A methionine on a helix of the target, a DUF6968 domain-containing protein from Hyphomicrobiales, lies where a strand and a helix of a 68-residue minibinder meet its surface. All structures and effects on binding described here come from computation rather than experiment.

Target sequence: MTRTLRLSDEAATAITVRVFMPVQEDGDWSCAFSIGWPEQTLKRKIFGIDAIQSLELALRMIGTELYASEYHKAGRLIWLRPGAGYGFPVPNIIRDTLIGEDRDYL

Starting binder sequence: SKLIIKEDGNYITLKSKNGSTDDALFLLVYVYVRKLESGGEAGTERVIKIKKRFKKKYPEQYDEMFLQ

Co-folded model of the target and the binder:
């Protein structure tokens, strides 16, 4: 599963977010994801008690990583329109970091 | 610690030992706060506010992860 974001630069640099199918391992479920930052692809694996929980946590971790990034802080990260958000949730206790449609619907 | 952060080849693995949703969400917030601090926001009102919420909801985990 893939979503492509862009940087607000002359090249409109693509930032590819990938979410992989949850798999059972180590007696739990894991969901891997990657974020293709220009400097280095970030790769993480989140464990949950079932496939759905691992996926839900992975989506929230993606939201967390995007909003913590220097690109978001600089206002350079774009999905649909500048300032519209990225379509990924975050943990509730940091939901005030959300912008645009993310704040309205997530 | 109920929470595991480990590097495994090309991945960083995040796991709650109990499979608890609250503990997993706590780990995500911990990563968020640490990234803000390393990005120059340590000691800011934003980070202090998040840490207060963190300590209120997860006092033992907060003490373990932030008070070393």
């Amino acid at each position: 599963m893939t979503r492509t974001l862009r940087l607000s630069d002359e090249a409109a640099t693509a930032i590819t977010v990938r979410v992989f199918m949850p798999v059972q391992e180590d007696g739990d479920w894991s969901c891997a994801f990657s974020i293709g930052w220009p400097e280095q692809t970030l790769k993480r694996k989140i464990f949950g008690i079932d496939a759905i929980q691992s996926l839900e946590l992975a989506l929230r971790m993606i939201g967390t990583e995007l909003y913590a990034s220097e690109y978001h802080k600089a206002g350079r990260l774009i999905w649909l329109r500048p300032g519209a958000g990225y379509g990924f949730p975050v943990p509730n206790i940091i939901r005030d970091t959300l912008i645009g449609e993310d704040r309205d619907y997530l | 610690s109920k929470l595991i952060i480990k590097e495994d080849g090309n991945y960083i693995t995040l796991k709650s030992k109990n499979g608890s949703t609250d503990d997993a969400l706590f780990l995500l917030v911990y990563v968020y706060v640490r990234k803000l601090e390393s990005g120059g926001e340590a000691g800011t009102e934003r980070v202090i506010k998040i840490k207060k919420r963190f300590k209120k909801k997860y006092p033992e985990q907060y003490d373990e992860m932030f008070l070393q």

In the starting complex, this methionine, M61, is covered by binder L14, L28 and V31. On one side, binder strand 2 pairs with a target strand through backbone hydrogen bonds from I12 and L14 to target K43, K45 and F47. On the other, binder helix 1 follows the target helix bearing L57, T64 and A68, and joins helix 2 in covering a target loop that carries P91, I93 and I94. Each step is made from, and compared with, the best design so far, and its mutations are carried forward only if predicted binding improves.

## Step 1: positions 25 and 29

L25->R + V29->S is predicted to impair binding. In helix 1, binder L25 rests on target L57 and P91, and binder V29 on target P91, I93 and I94. The variant cannot be placed reliably, so its contacts are unknown. Charged and polar groups probably suit this nonpolar patch poorly, although the effects of the mutations cannot be separated.

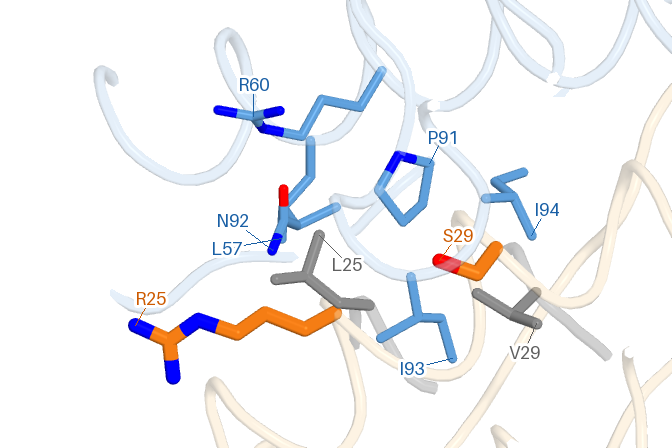
L25->R + V29->S, overlaid on the earlier pose, with old side chains in gray, new ones in orange and target residues, including L57, P91, I93 and I94, in blue. Each close-up shows one of several predicted models, with close polar atoms joined by dashes; some don't hold up in repeat predictions, and the text doesn't count them.

## Step 2: position 35

K35->E leaves predicted affinity about the same. The lysine, in helix 1, forms a salt bridge with target E65 but lies near the positive charge of target R44. Glutamate reverses the arrangement, pairing with R44 and approaching E65. Either charge thus meets both attraction and repulsion, which may explain the even result.

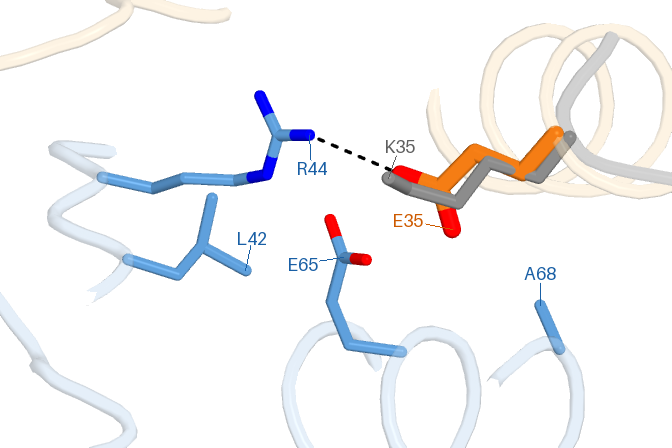
K35->E with target L42, R44, E65 and A68.

## Step 3: position 32

The Y32->S variant is expected to be a weaker binder. The tyrosine extends from helix 1 across target T64, Y67, A68 and I94 and hydrogen-bonds to T97. No dependable pose emerges with serine. In this background, a small polar group may be a poor replacement on a largely nonpolar surface.

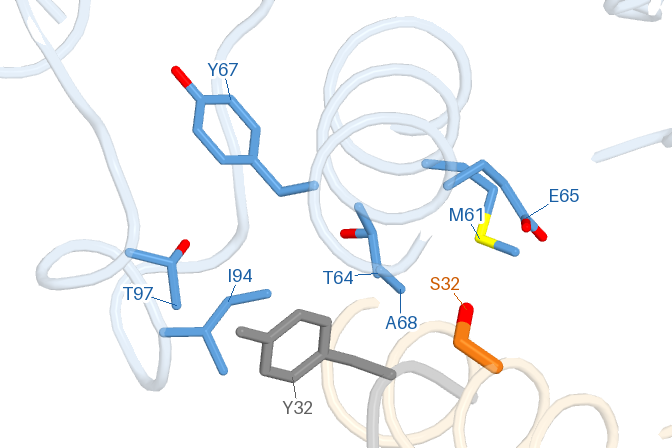
Y32->S with target T64, Y67, A68, I94 and T97.

## Step 4: position 11

With Y11->R, predicted binding is essentially unchanged. The strand 2 tyrosine lies against target A32, K43 and R44, whereas arginine gives up that packing and sits near the like charge of target K45. Binder V31 also loses target M61, but a new backbone hydrogen bond between binder N10 and target R44 may compensate.

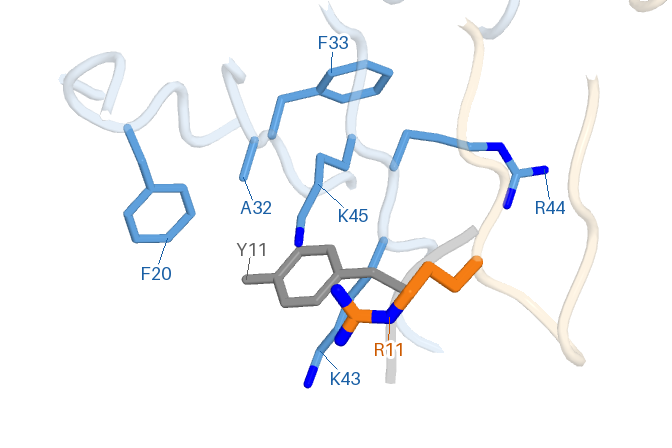
Y11->R beside target A32, K43, R44 and K45.

## Step 5: positions 11, 24 and 54

Y11->F + A24->G + F54->W makes the design less likely to bind, by the model. Beforehand, binder Y11 rests on the target strands, A24 meets target L57, and F54 in helix 2 grazes target I93. The new pose is too uncertain to interpret. Glycine could destabilize helix 1 and tryptophan could crowd its neighbors, but no single mutation can be blamed.

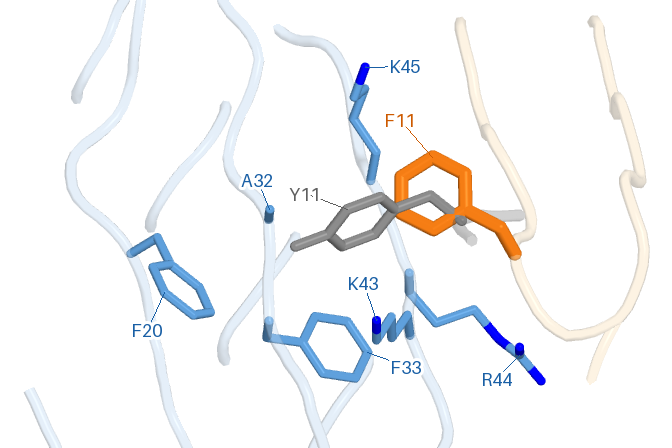
Y11->F beside target A32, K43, R44 and K45.

## Step 6: position 13

T13->W has no clear effect on predicted affinity. Threonine and tryptophan both lean on target F47 from strand 2. The larger ring brings no evident advantage, despite added contacts elsewhere, such as binder R53 against target I93.

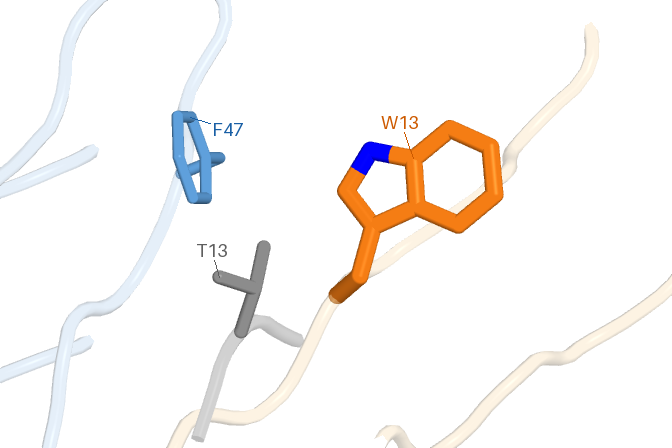
T13->W and target F47, with the old binder overlaid on the new pose.

## Step 7: position 21

The T21->Y variant is expected to bind about as well as the starting design. In helix 1, threonine hydrogen-bonds to target Q53. Tyrosine reaches further, lying along target Q53, E56 and L57 and hydrogen-bonding to E56 and R60. The backbone bond from binder G19 to target Q53 is lost, possibly offsetting these gains.

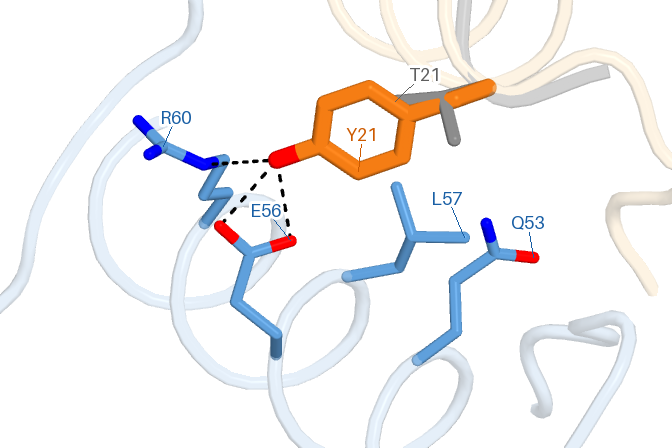
T21->Y with target Q53, E56, L57 and R60.

## Step 8: position 19

G19->N is predicted to be neutral. This binder loop position exchanges its backbone hydrogen bond to target Q53 for packing against target I49. A salt bridge also appears between binder K49 and target D96, without evident net benefit.

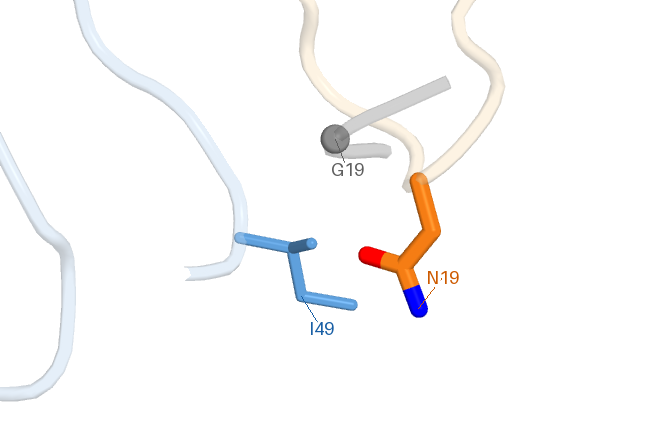
G19->N next to target I49.

## Step 9: position 13

After T13->Y, predicted affinity stays level. Tyrosine keeps threonine's contact with target F47 and adds a hydrogen bond to target D28. Together with the tryptophan result, this suggests that an aromatic ring here offers little beyond what threonine supplies.

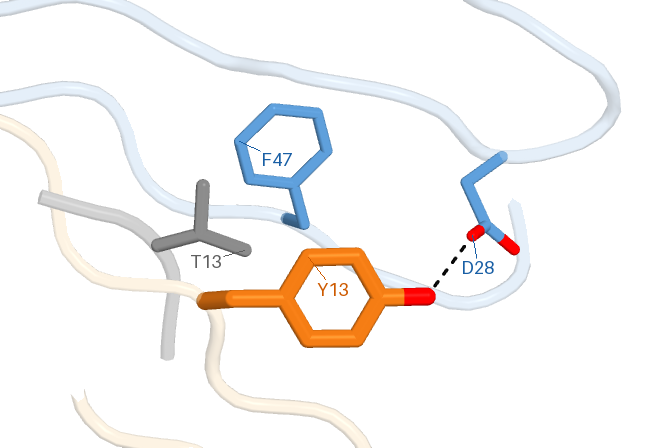
T13->Y and target D28 and F47, with the old binder overlaid on the new pose.

## Step 10: position 53

R53->D leaves the design about as likely to bind, by the model. From helix 2, arginine hydrogen-bonds to the backbone of target I93 and forms a salt bridge with target D96. Aspartate only rests against I93, and binder I50 loses target I94. The arginine's polar bonds may be worth little because water competes for the same groups.

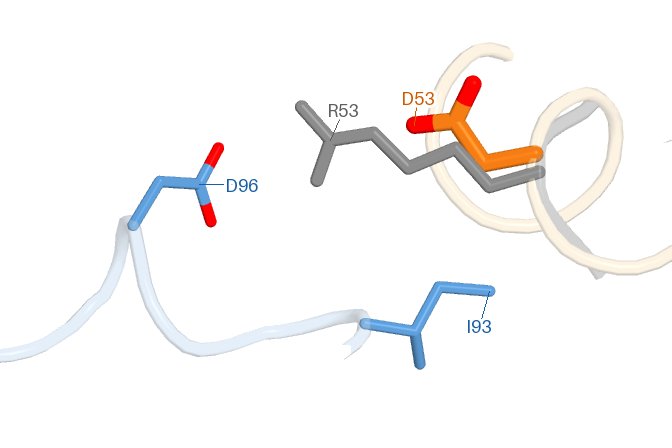
R53->D with target I93 and D96.

## Step 11: positions 32 and 39

Y32->F + G39->Q is predicted to improve binding, and this variant replaces the starting design as the best design so far. Phenylalanine preserves the ring's packing on target T64, Y67, A68, I94 and T97, without the hydrogen bond to T97. Further along helix 1, glycine offers only a backbone bond to target K73, whereas glutamine hydrogen-bonds to K73 and the backbone of A68 and lies against E70. Either the less polar ring or the glutamine's reach could be responsible.

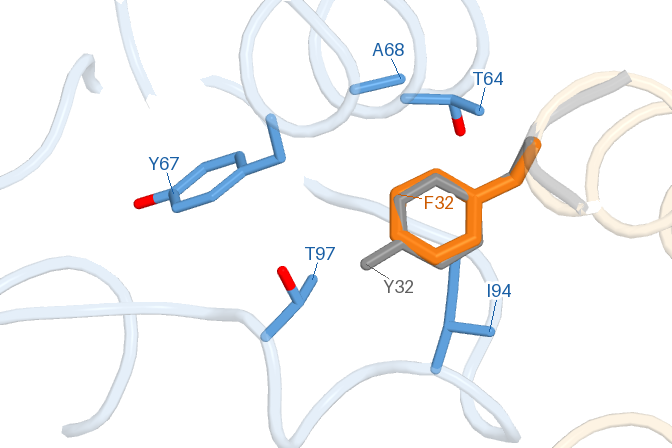
Y32->F with target T64, Y67, A68, I94 and T97.

## Step 12: position 28

With L28->I, predicted affinity is higher, and the mutation is carried forward. Leucine in helix 1 contacts target R60, M61 and P91, and isoleucine retains these while adding I46 and T64. Because the side chains are equal in size, the gain probably reflects shape, with branching nearer the backbone fitting the surface around M61 more closely.

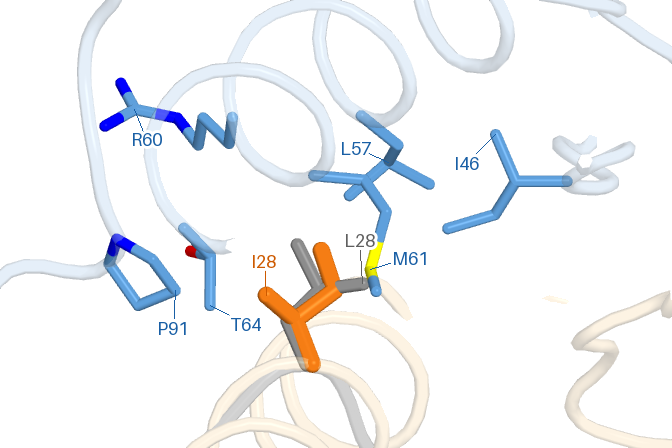
L28->I among target I46, L57, R60, M61, T64 and P91.

## Step 13: position 54

The F54->M variant is expected to be a much stronger binder and becomes the best design so far. Phenylalanine at this stage sits against target I93, which methionine only brushes. Binder R53 gains packing on I93, while binder K15 loses its salt bridge to target D28 and binder F32 loses target T97. These contacts do not explain so large a gain. One possibility is that flexible methionine lets helix 2 settle more comfortably.

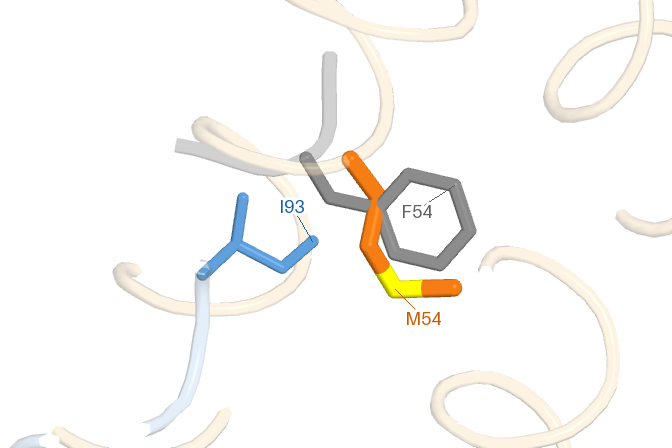
F54->M next to target I93.

## Step 14: position 11

Y11->D makes little difference to predicted binding and is not retained. Tyrosine spans target A32, K43, R44 and K45, whereas aspartate touches only K43. As with arginine, removing the ring costs little, suggesting that its packing is dispensable.

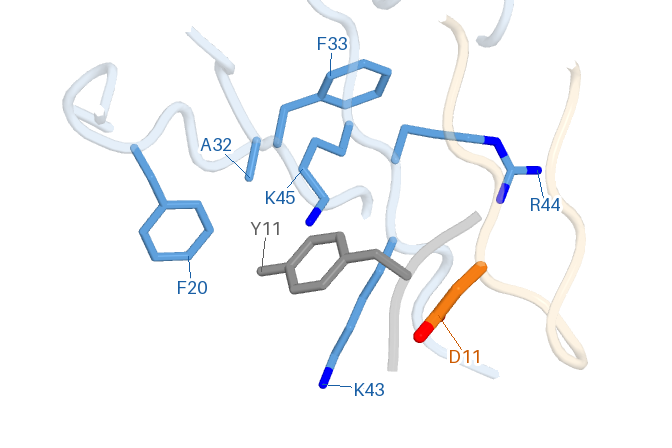
Y11->D beside target A32, K43, R44 and K45.

## Step 15: positions 11, 13 and 14

For Y11->N + T13->E + L14->I, predicted affinity is lower. Asparagine keeps only a trace of the tyrosine's packing, and glutamate adds a salt bridge to target K45. Isoleucine maintains leucine's backbone pairing and its contacts with target I46 and M61, but binder I28 no longer reaches I46. Disturbed packing between binder strand and helix is a plausible cause, though none of these mutations is tested alone.

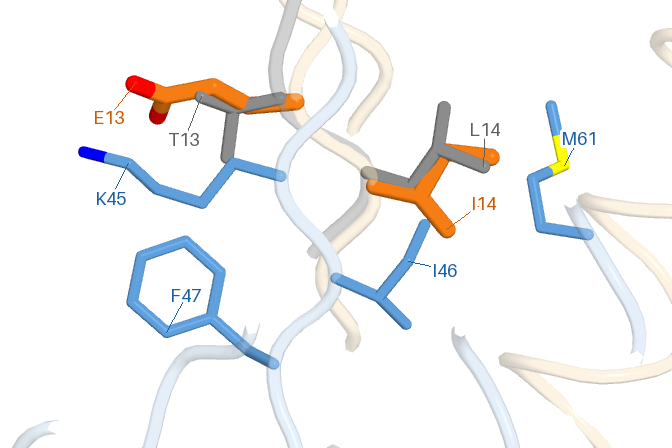
T13->E + L14->I with target K45, I46, F47 and M61.

## Step 16: position 24

A24->L yields a binder of similar expected strength and is set aside. Alanine in helix 1 touches target L57, and leucine extends to I46 as well. Binder F32, L36 and M54 gain contact with target Y67, A68 and I93, respectively. There appears to be room for a larger nonpolar group, but little reward for adding it alone.

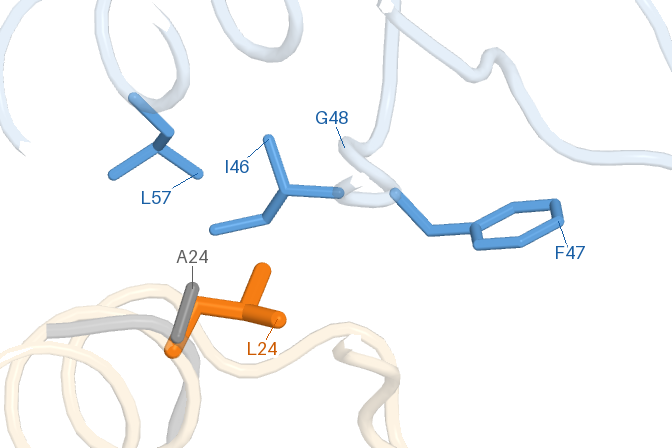
A24->L with target I46, F47, G48 and L57.

## Step 17: position 12

I12->Q is predicted neither to improve nor to impair binding, so isoleucine stays. Both residues hydrogen-bond through the backbone to target K43 and K45 and lie against R44, to which glutamine adds a hydrogen bond. This position probably contributes mainly through its main chain.

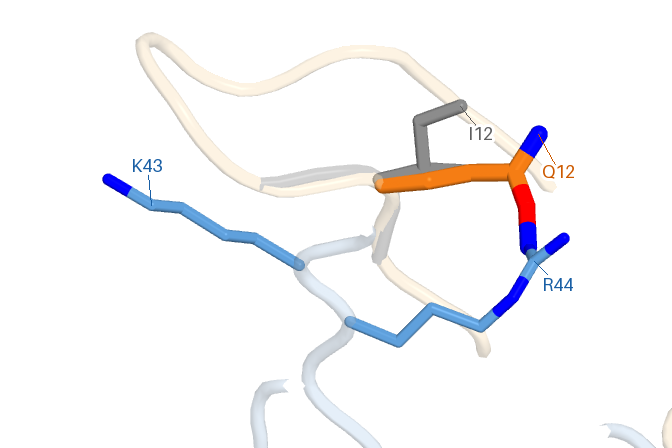
I12->Q with target K43 and R44.

## Step 18: positions 11, 24 and 32

Y11->D + A24->L + F32->A makes the design more likely to bind, by the model, and all are kept. Aspartate again touches only target K43, and leucine again reaches target I46 and L57. Where phenylalanine covers target T64, A68 and I94, alanine merely skims T64 and A68. Binder N10 and L36 gain packing on target Q40 and A68, respectively, and binder R46 moves its hydrogen bond from target T97 to the backbone of target Y67.

Y11->D and A24->L are each neutral alone, but F32->A is never isolated, so the gain belongs to the combination. Adding bulk at one point of helix 1 while removing it at another may let the helix seat differently.

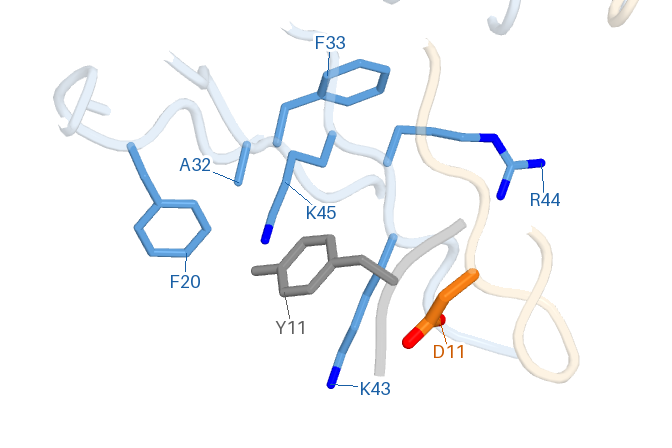
Y11->D with target A32, K43, R44 and K45.

## The resulting design

The best design overall is that of step 18, with far higher predicted affinity than the start. Relative to the starting sequence, it carries Y11->D + A24->L + L28->I + Y32->A + G39->Q + F54->M.

Final binder sequence: SKLIIKEDGNDITLKSKNGSTDDLLFLIVYVAVRKLESQGEAGTERVIKIKKRMKKKYPEQYDEMFLQ

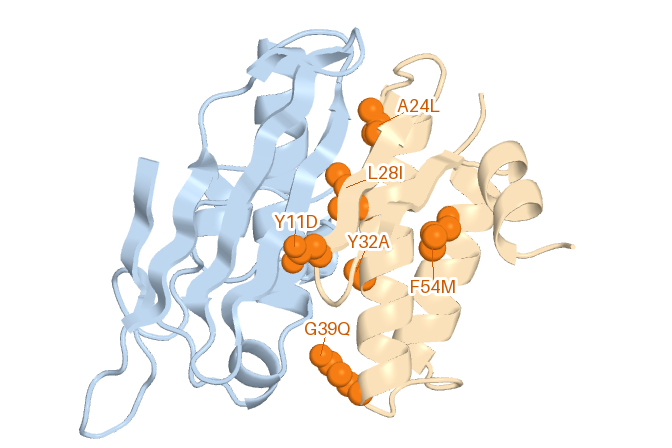
The whole final complex, with the target in pale blue, the binder in pale orange and side chains that differ from the start as orange spheres.

## What the predictions favor

The predictions favor a binder that pairs with the target strand through the backbone of positions 12 and 14 and covers target I46, L57, M61 and the P91 loop with nonpolar side chains. Binder L14, L24, L25, I28 and V29 supply that surface. The clearest individual preferences are isoleucine over leucine at 28 and, most strongly, methionine over phenylalanine at 54, beside target I93. Glutamine at 39, reaching target A68 and E70, is favored as part of a pair. Binder position 32 accepts an aromatic ring, or alanine in the final background, but serine is disfavored in the starting one.

Extra hydrogen bonds or altered charges at binder positions 11, 12, 13, 21, 35 and 53 do little for predicted affinity when introduced singly. The changes to avoid, each seen only in combination, are charged or polar residues at 25 and 29, the set containing glycine at 24 and tryptophan at 54, and the joint replacement of strand residues by N11, E13 and I14.